Client: Which surface of the target does this minibinder cover? The target is the pesticin immunity protein from Paraburkholderia.

Target sequence: MRKQLTTAAIATCLALVAVRAQAGTVDVDYENATFRIGNEDVKLSNGKRAIPAAPGSATQHVTRVFGKPVGGRLDSKPAAAIFLADEPGGSGIFNYVAVAFSDCSKTNAIFLGDRIMPRSIVFHGRSIVVTYLDRKPDEPMAVIPKVTKSMTLGFDSKTCQLAK

Starting binder: NYYNRELKYYMLYFAYYYAIYRKEGGPDDKEKFKKFLLEELKKEGPVLSEEDIDKYLPDFFKKLRQ

Structure prediction before any mutation:
């Protein structure tokens, strides 16, 4: 008649959820930010801007966020890095990368290529490392992009410029 | 036509990963390919959403069978 304590509270709450990729959650309103794309300032509304491709045209020029944002920090403040797809109305899909930052009313976008395949963005200090798949210079658009390309781009939070 | 623009863009991703999947012995099965694709995207940091994959993947497989 000996009852040992059997209070086996083996309820091990392992909350190891925080280390998954941060795609999709950032503290910057990148979906309503302004980006310099080529010679045009493009203001997004809920991740997109659509305007007529030409006056009176039913074809639209669409600029939009593509994929999930990547969160990071610049000068101890939150930032978002994103891919943008710019479709003027033809068969082209012009891919860009940009950083949104709350202290910047607009930032520039860096051109990656036409109908290439964006893959990843990683923050490293004040820089981002961008990877994508491209084609060899002589390959036609029918060839699936298979050439890995990488760019390292520095972000200057005072000038709001992203540069090689 | 937004759907066709999006489909063309997603077709590049599907074609790239499907070639790898088949080279590695993956069967011609949409749901098994989708599982492979999602696992590969986790390795790269995901650009594509599962919602959009579900939306466009059937058209990719329809094209493969033609």
């Amino acid at each position: 008649m000996r009852k040992q304590l059997t209070t086996a509270a083996i309820a091990t709450c392992l909350a190891l959820v925080a280390v998954r990729a941060q795609a999709g959650t950032v503290d910057v309103d990148y979906e309503n930010a302004t980006f310099r794309i080529g010679n045009e300032d493009v203001k997004l509304s809920n991740g997109k801007r659509a305007i007529p491709a030409a006056p009176g045209s039913a074809t639209q020029h669409v600029t939009r966020v593509f994929g999930k944002p990547v969160g990071g920090r610049l000068d101890s403040k939150p930032a978002a890095a994103i891919f943008l797809a710019d479709e003027p109305g033809g068969s082209g899909i012009f891919n860009y990368v940009a950083v949104a930052f709350s202290d910047c009313s607009k930032t520039n976008a860096i051109f990656l290529g036409d109908r290439i395949m964006p893959r990843s963005i990683v923050f490293h200090g004040r820089s981002i490392v961008v990877t994508y798949l491209d084609r060899k210079p002589d390959e036609p658009m029918a060839v699936i992009p298979k050439v890995t390309k990488s760019m390292t781009l520095g972000f200057d939070s005072k000038t709001c410029q992203l540069a090689k | 036509n937004y759907y066709n623009r999006e489909l063309k863009y997603y077709m590049l991703y599907f074609a790239y990963y499907y070639a790898i999947y088949r080279k590695e012995g993956g069967p011609d099965d949409k749901e098994k390919f989708k599982k492979f694709l999602l696992e590969e995207l986790k390795k790269e940091g995901p650009v594509l959403s599962e919602e959009d994959i579900d939306k466009y993947l059937p058209d990719f497989f329809k094209k493969l069978r033609q």

Consultant: It covers a face of strands and adjoining loops. The binder's first helix lies across a hydrophobic stretch formed by target F66, I93, M117 and I144, bordered by the charged R64 and E87. Its second helix and the following loop reach target R119. Every structure and binding effect here is computed, not measured.

Client: In round one, how would L12F change the interaction?

Consultant: It would weaken it greatly, by prediction. L12, in the first helix, rests against target R115 and M117. With phenylalanine, no reliable bound arrangement emerges, perhaps because the ring is too bulky there.

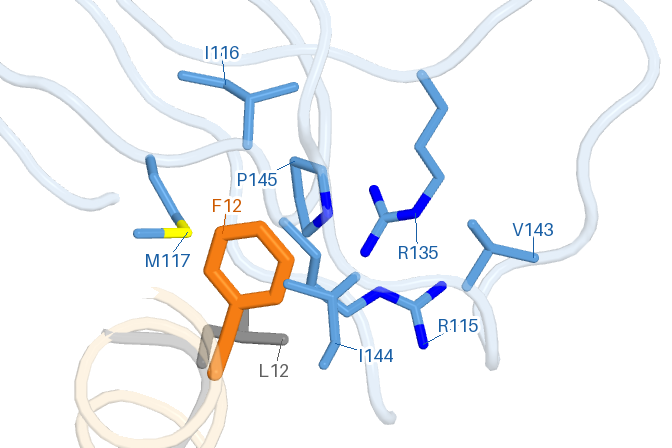
L12F overlaid on the earlier pose, with the old side chain gray, the new one orange, and target residues including R115 and M117 blue. Here and below, any dashes link polar atoms that lie close in one sampled model; a bond that most other predictions lack is treated as absent in the text.

Client: What is the expected effect of R5Q?

Consultant: It is expected to diminish binding. First-helix R5 forms a salt bridge with target E87 and a hydrogen bond to the Q60 backbone. The shorter, neutral glutamine only grazes target E87 and G89, and new contacts from binder K8 apparently cannot compensate.

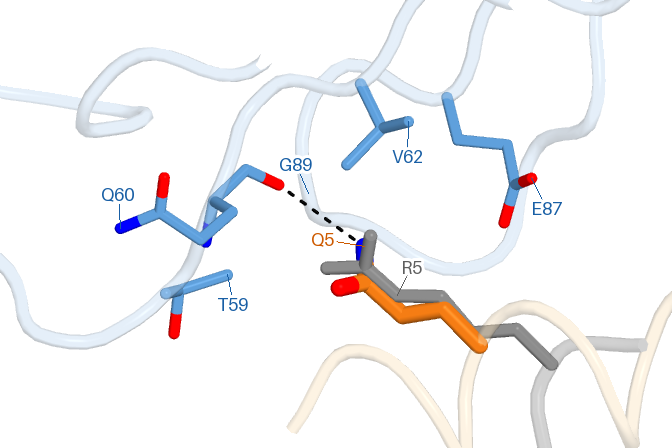
R5Q beside target Q60, E87 and G89.

Client: Can Y13R out-bind the running best?

Consultant: No, it is predicted to fall far short. First-helix Y13 lies against target F66 and M117 and hydrogen-bonds to the P118 backbone. The arginine variant cannot be placed with confidence, suggesting that a flexible, charged chain is a poor substitute for the ring.

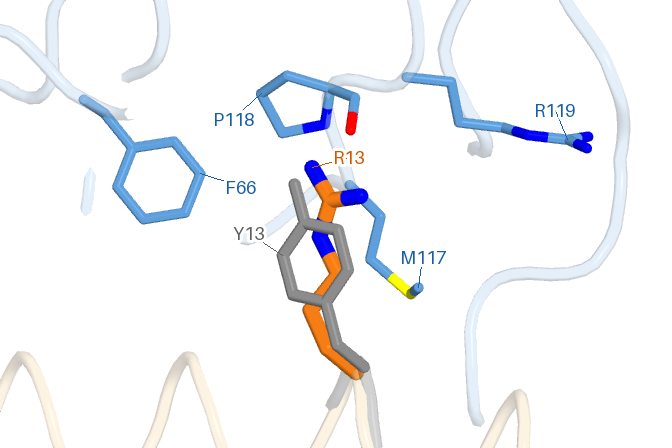
Y13R overlaid on the earlier pose, with target F66, M117 and P118.

Client: What consequence does P46I have for binding?

Consultant: Predicted binding becomes weaker. This loop position trades proline's contact with target A23 for isoleucine's with R119. The binder also shifts, and its V47 loses contact with target R119, which may explain the cost.

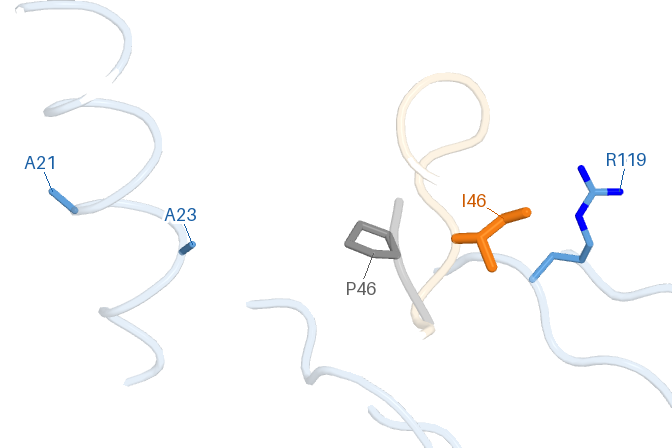
P46I near target A21, A23 and R119.

Client: Does P46V make a better or a worse binder?

Consultant: A better one, by prediction, and it becomes the running best. Valine also meets target R119, but now binder V47 forms a backbone hydrogen bond with R119 and moves from target F66 to F83, while binder S49 reaches target K68. Since isoleucine also removes the proline, valine's smaller size probably helps the loop settle.

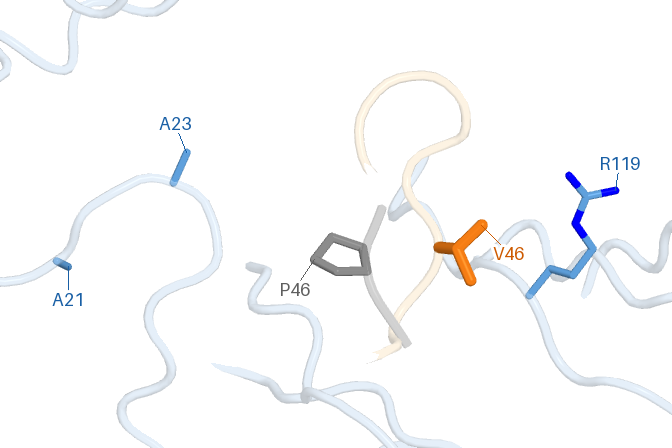
P46V near target A21, A23 and R119.

Client: If L48E were made, would the binder lose grip?

Consultant: Yes, its modelled grip would loosen sharply. L48, in the binder's loop, covers target F66. Glutamate gives no dependable complex, plausibly because burying a charge against that ring is costly.

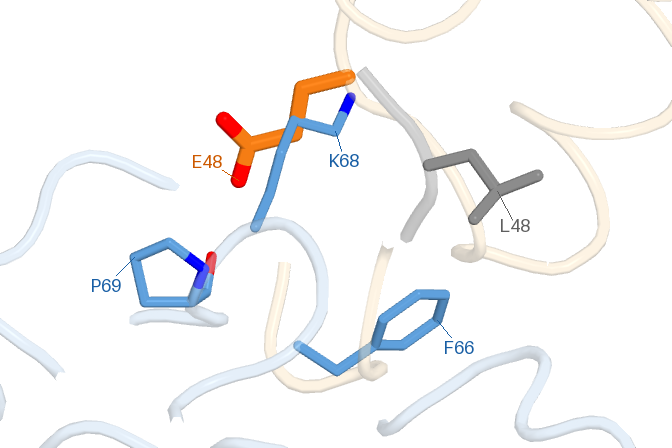
L48E overlaid on the earlier pose, with target F66, K68 and P69.

Client: How would R5L change the interaction?

Consultant: It is predicted to weaken it. In the running best, R5 hydrogen-bonds to the target's Q60 backbone and leans on V62 and E87. Leucine touches target E87 and I93 but cannot make that bond. Glutamine also loses it, so arginine's long polar reach seems to matter.

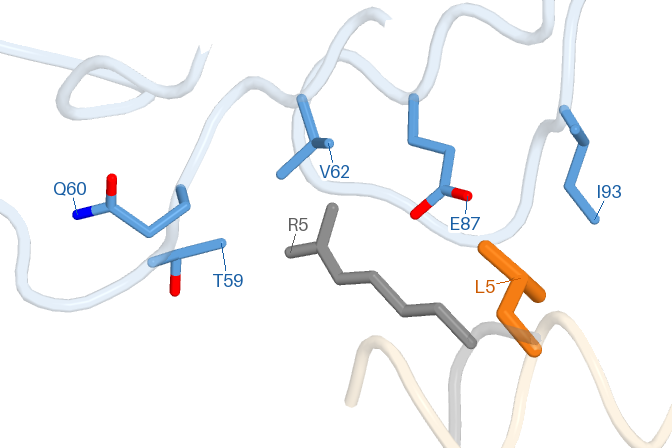
R5L among target Q60, V62, E87 and I93.

Client: What effect should I expect from Y16F?

Consultant: It is expected to diminish binding greatly. First-helix Y16 nestles among target M117, L133, I144 and K146. Removing just its hydroxyl leaves the binder's placement uncertain. Y16 shows no hydrogen bond to the target, so the contacts don't explain so large a loss.

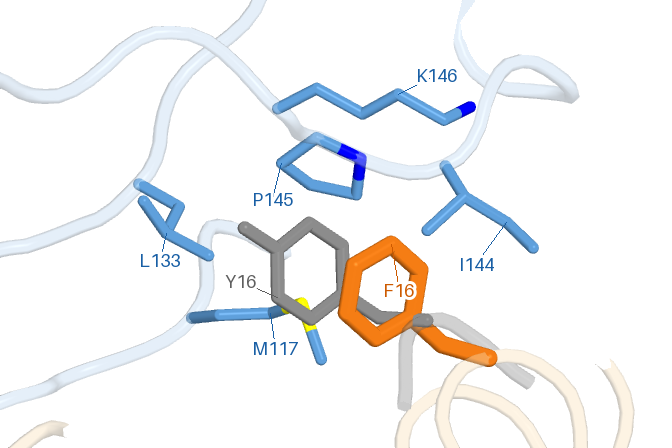
Y16F among target M117, L133, I144 and K146.

Client: Can S49Q out-bind the running best?

Consultant: No, the prediction is roughly a tie. Serine and glutamine, both polar and neutral, each touch target K68 from the binder's loop. The running best keeps S49.

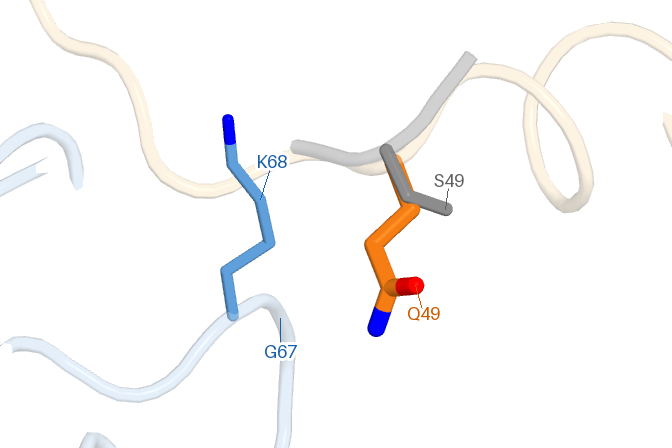
S49Q beside target G67 and K68.

Client: What does K42E do to binding in round ten?

Consultant: Computed binding becomes stronger, and the edit joins P46V in the running best. Neither side chain at this second-helix position holds a steady target contact in this round, so the cause is unclear. The charge reversal may suit a target surface rich in arginine and lysine.

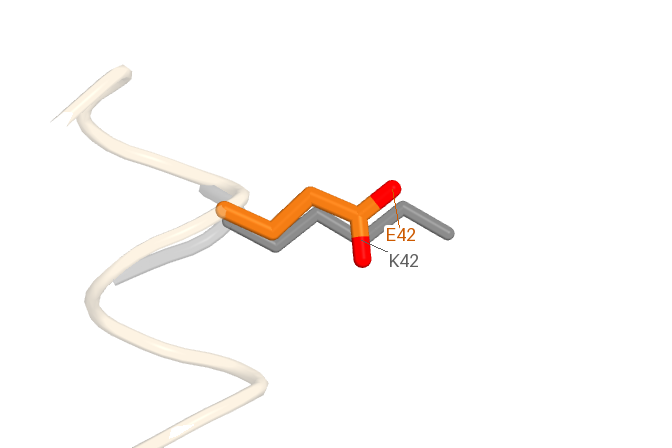
K42E, with no target residue close enough to be drawn.

Client: Is the binder better or worse with E6M?

Consultant: Worse, as modelled. First-helix E6 forms a salt bridge with target R64, whereas methionine leans on target F66. Binder Y2 picks up a hydrogen bond to R64 but leaves target K48. The charge pair appears to be worth more than the added hydrophobic contact.

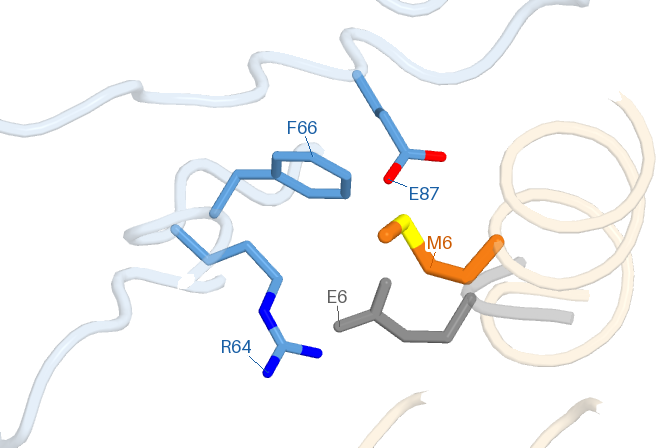
E6M near target R64, F66 and E87.

Client: Would the E44D variant lose grip?

Consultant: Yes, its predicted grip would loosen greatly. Aspartate preserves the salt bridge from the second helix to target R119 and also lies against it. However, binder V47 loses its backbone bond to R119, and binder S49 leaves target K68. The shorter side chain may hold its partner at the loop's expense.

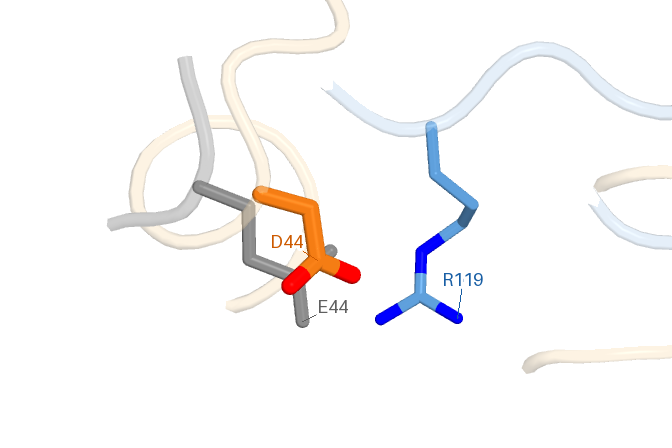
E44D beside target R119, with the old binder overlaid on the new pose.

Client: How would Y17D alter the interaction?

Consultant: It would severely weaken the computed interaction, leaving no trustworthy placement. First-helix Y17 only brushes target R119, so direct contacts don't account for this. The ring may support the binder's own fold, and aspartate is generally poor within helices.

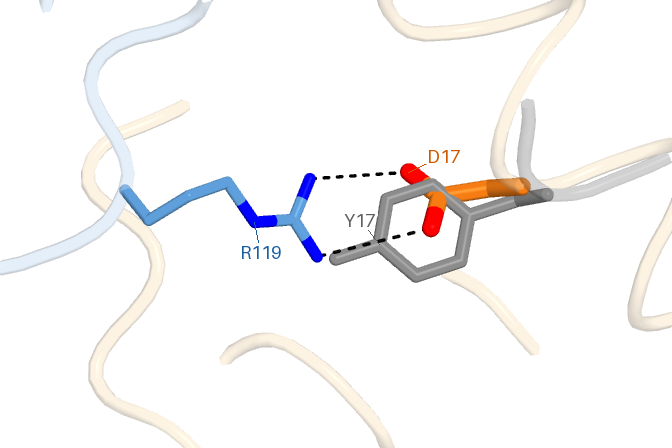
Y17D near target R119.

Client: What is the expected effect of L12H?

Consultant: It is expected to diminish binding sharply. Binder L12 sits on target M117, and with histidine no convincing complex appears. Phenylalanine behaves likewise, which suggests that this spot prefers an aliphatic side chain to a ring, polar or not.

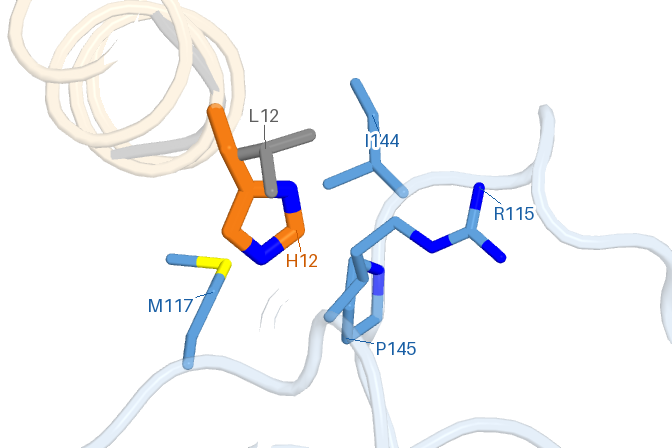
L12H overlaid on the earlier pose, with target R115, M117 and I144.

Client: Can the Y2D variant out-bind the running best?

Consultant: Yes, it is predicted to, and it is carried forward with P46V and K42E. Near the start of the first helix, tyrosine rests on target K48 and V62. Aspartate instead forms a salt bridge with K48, probably a better use of that lysine. Binder R5 and Y9 gain contacts with target V62 and A85 respectively, although R5 also nears the like-charged target R64.

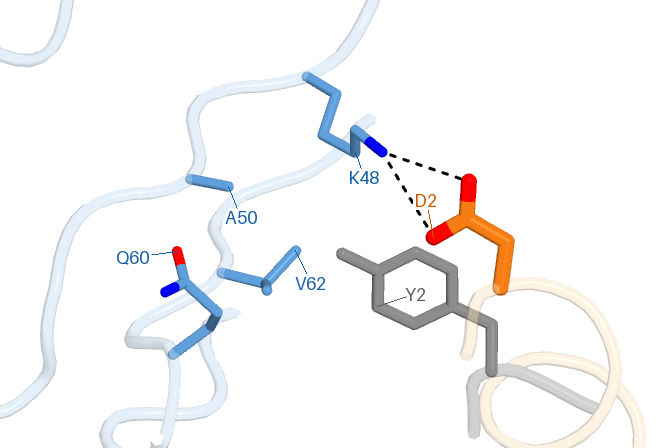
Y2D near target K48, Q60 and V62.

Client: What consequence does V47Q have?

Consultant: Modelled binding becomes weaker. Loop residue V47 touches target F83 and makes backbone hydrogen bonds with K68 and R119. Glutamine keeps the K68 bond and lies against target K68 and V70, giving up F83 and R119. A compact hydrophobic side chain seems to seat this backbone better.

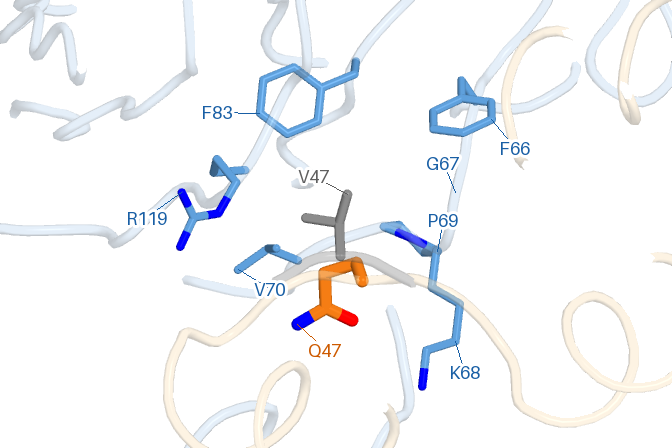
V47Q among target K68, V70, F83 and R119.

Client: Does K23R give a better or a worse binder?

Consultant: Neither; predicted binding stays comparable. The edit preserves the charge at a first-helix position where neither residue has a lasting contact with the target. K23 stays.

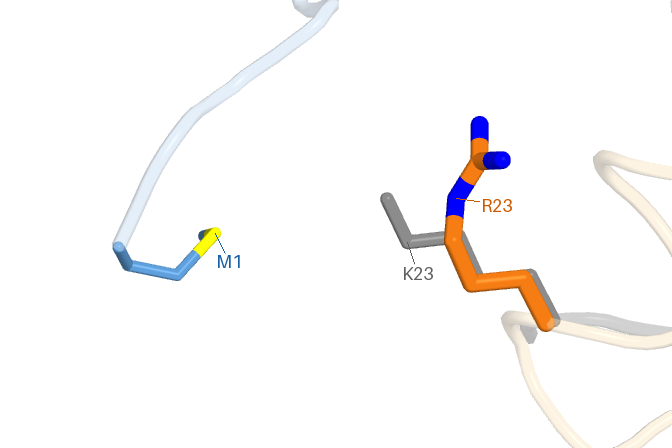
K23R with target M1.

Client: If Y9Q were made, would the binder lose grip?

Consultant: No, its computed grip would tighten, and the edit is kept. First-helix Y9 contacts target R64, F66, A85, I93 and P118 and hydrogen-bonds to N95. Glutamine retains F66, I93 and the N95 bond while adding a hydrogen bond to R64. Binder R5 loses its salt bridge with target E87, but swaps its like-charge encounter with R64 for a backbone hydrogen bond. A slimmer polar residue may fit this partly polar site better.

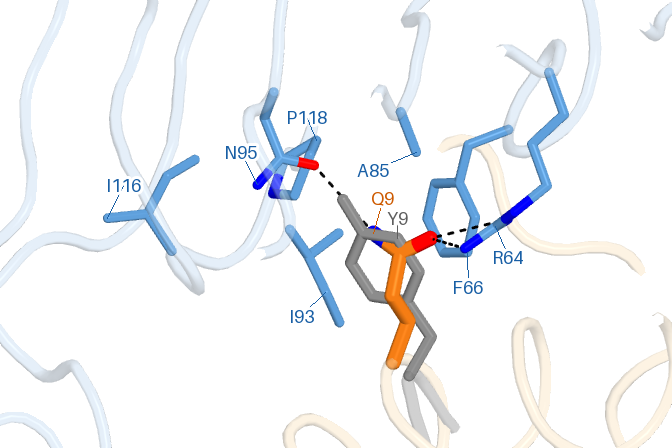
Y9Q among target R64, F66, I93 and N95.

Client: Which design is best overall?

Consultant: The one combining Y2D, Y9Q, K42E and P46V, which is predicted to bind far better than the start. Its interface is modelled with confidence and includes a salt bridge from binder E42 to target R20, not seen when that edit first enters.

Final sequence: NDYNRELKQYMLYFAYYYAIYRKEGGPDDKEKFKKFLLEELEKEGVVLSEEDIDKYLPDFFKKLRQ

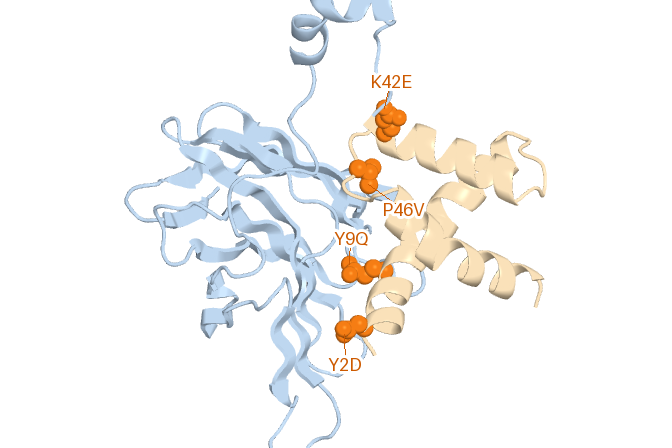
The whole final complex, with the target pale blue, the binder pale orange and side chains that differ from the start as orange spheres.

Client: What does this target want from a binder?

Consultant: The predictions favor a hydrophobic center, with binder L12, Y13, Y16 and L48 covering the patch around target F66 and M117. Around it, they favor matched polar partners: aspartate at binder position 2 for target K48, glutamate at 6 for R64, glutamine at 9 for R64 and N95, and glutamate at 44 for R119. Arginine is preferred at 5, near target V62 and E87, and glutamate at 42. In the binder's loop, valines at 46 and 47 appear to support backbone bonding to target K68 and R119.

They disfavor rings at binder position 12, a positive charge at 13, negative charges at 17 and 48, and hydrophobic replacements at 5 and 6. Even conservative edits deserve caution: removing the hydroxyl at 16, shortening the acid at 44 or using isoleucine at 46 each costs predicted binding.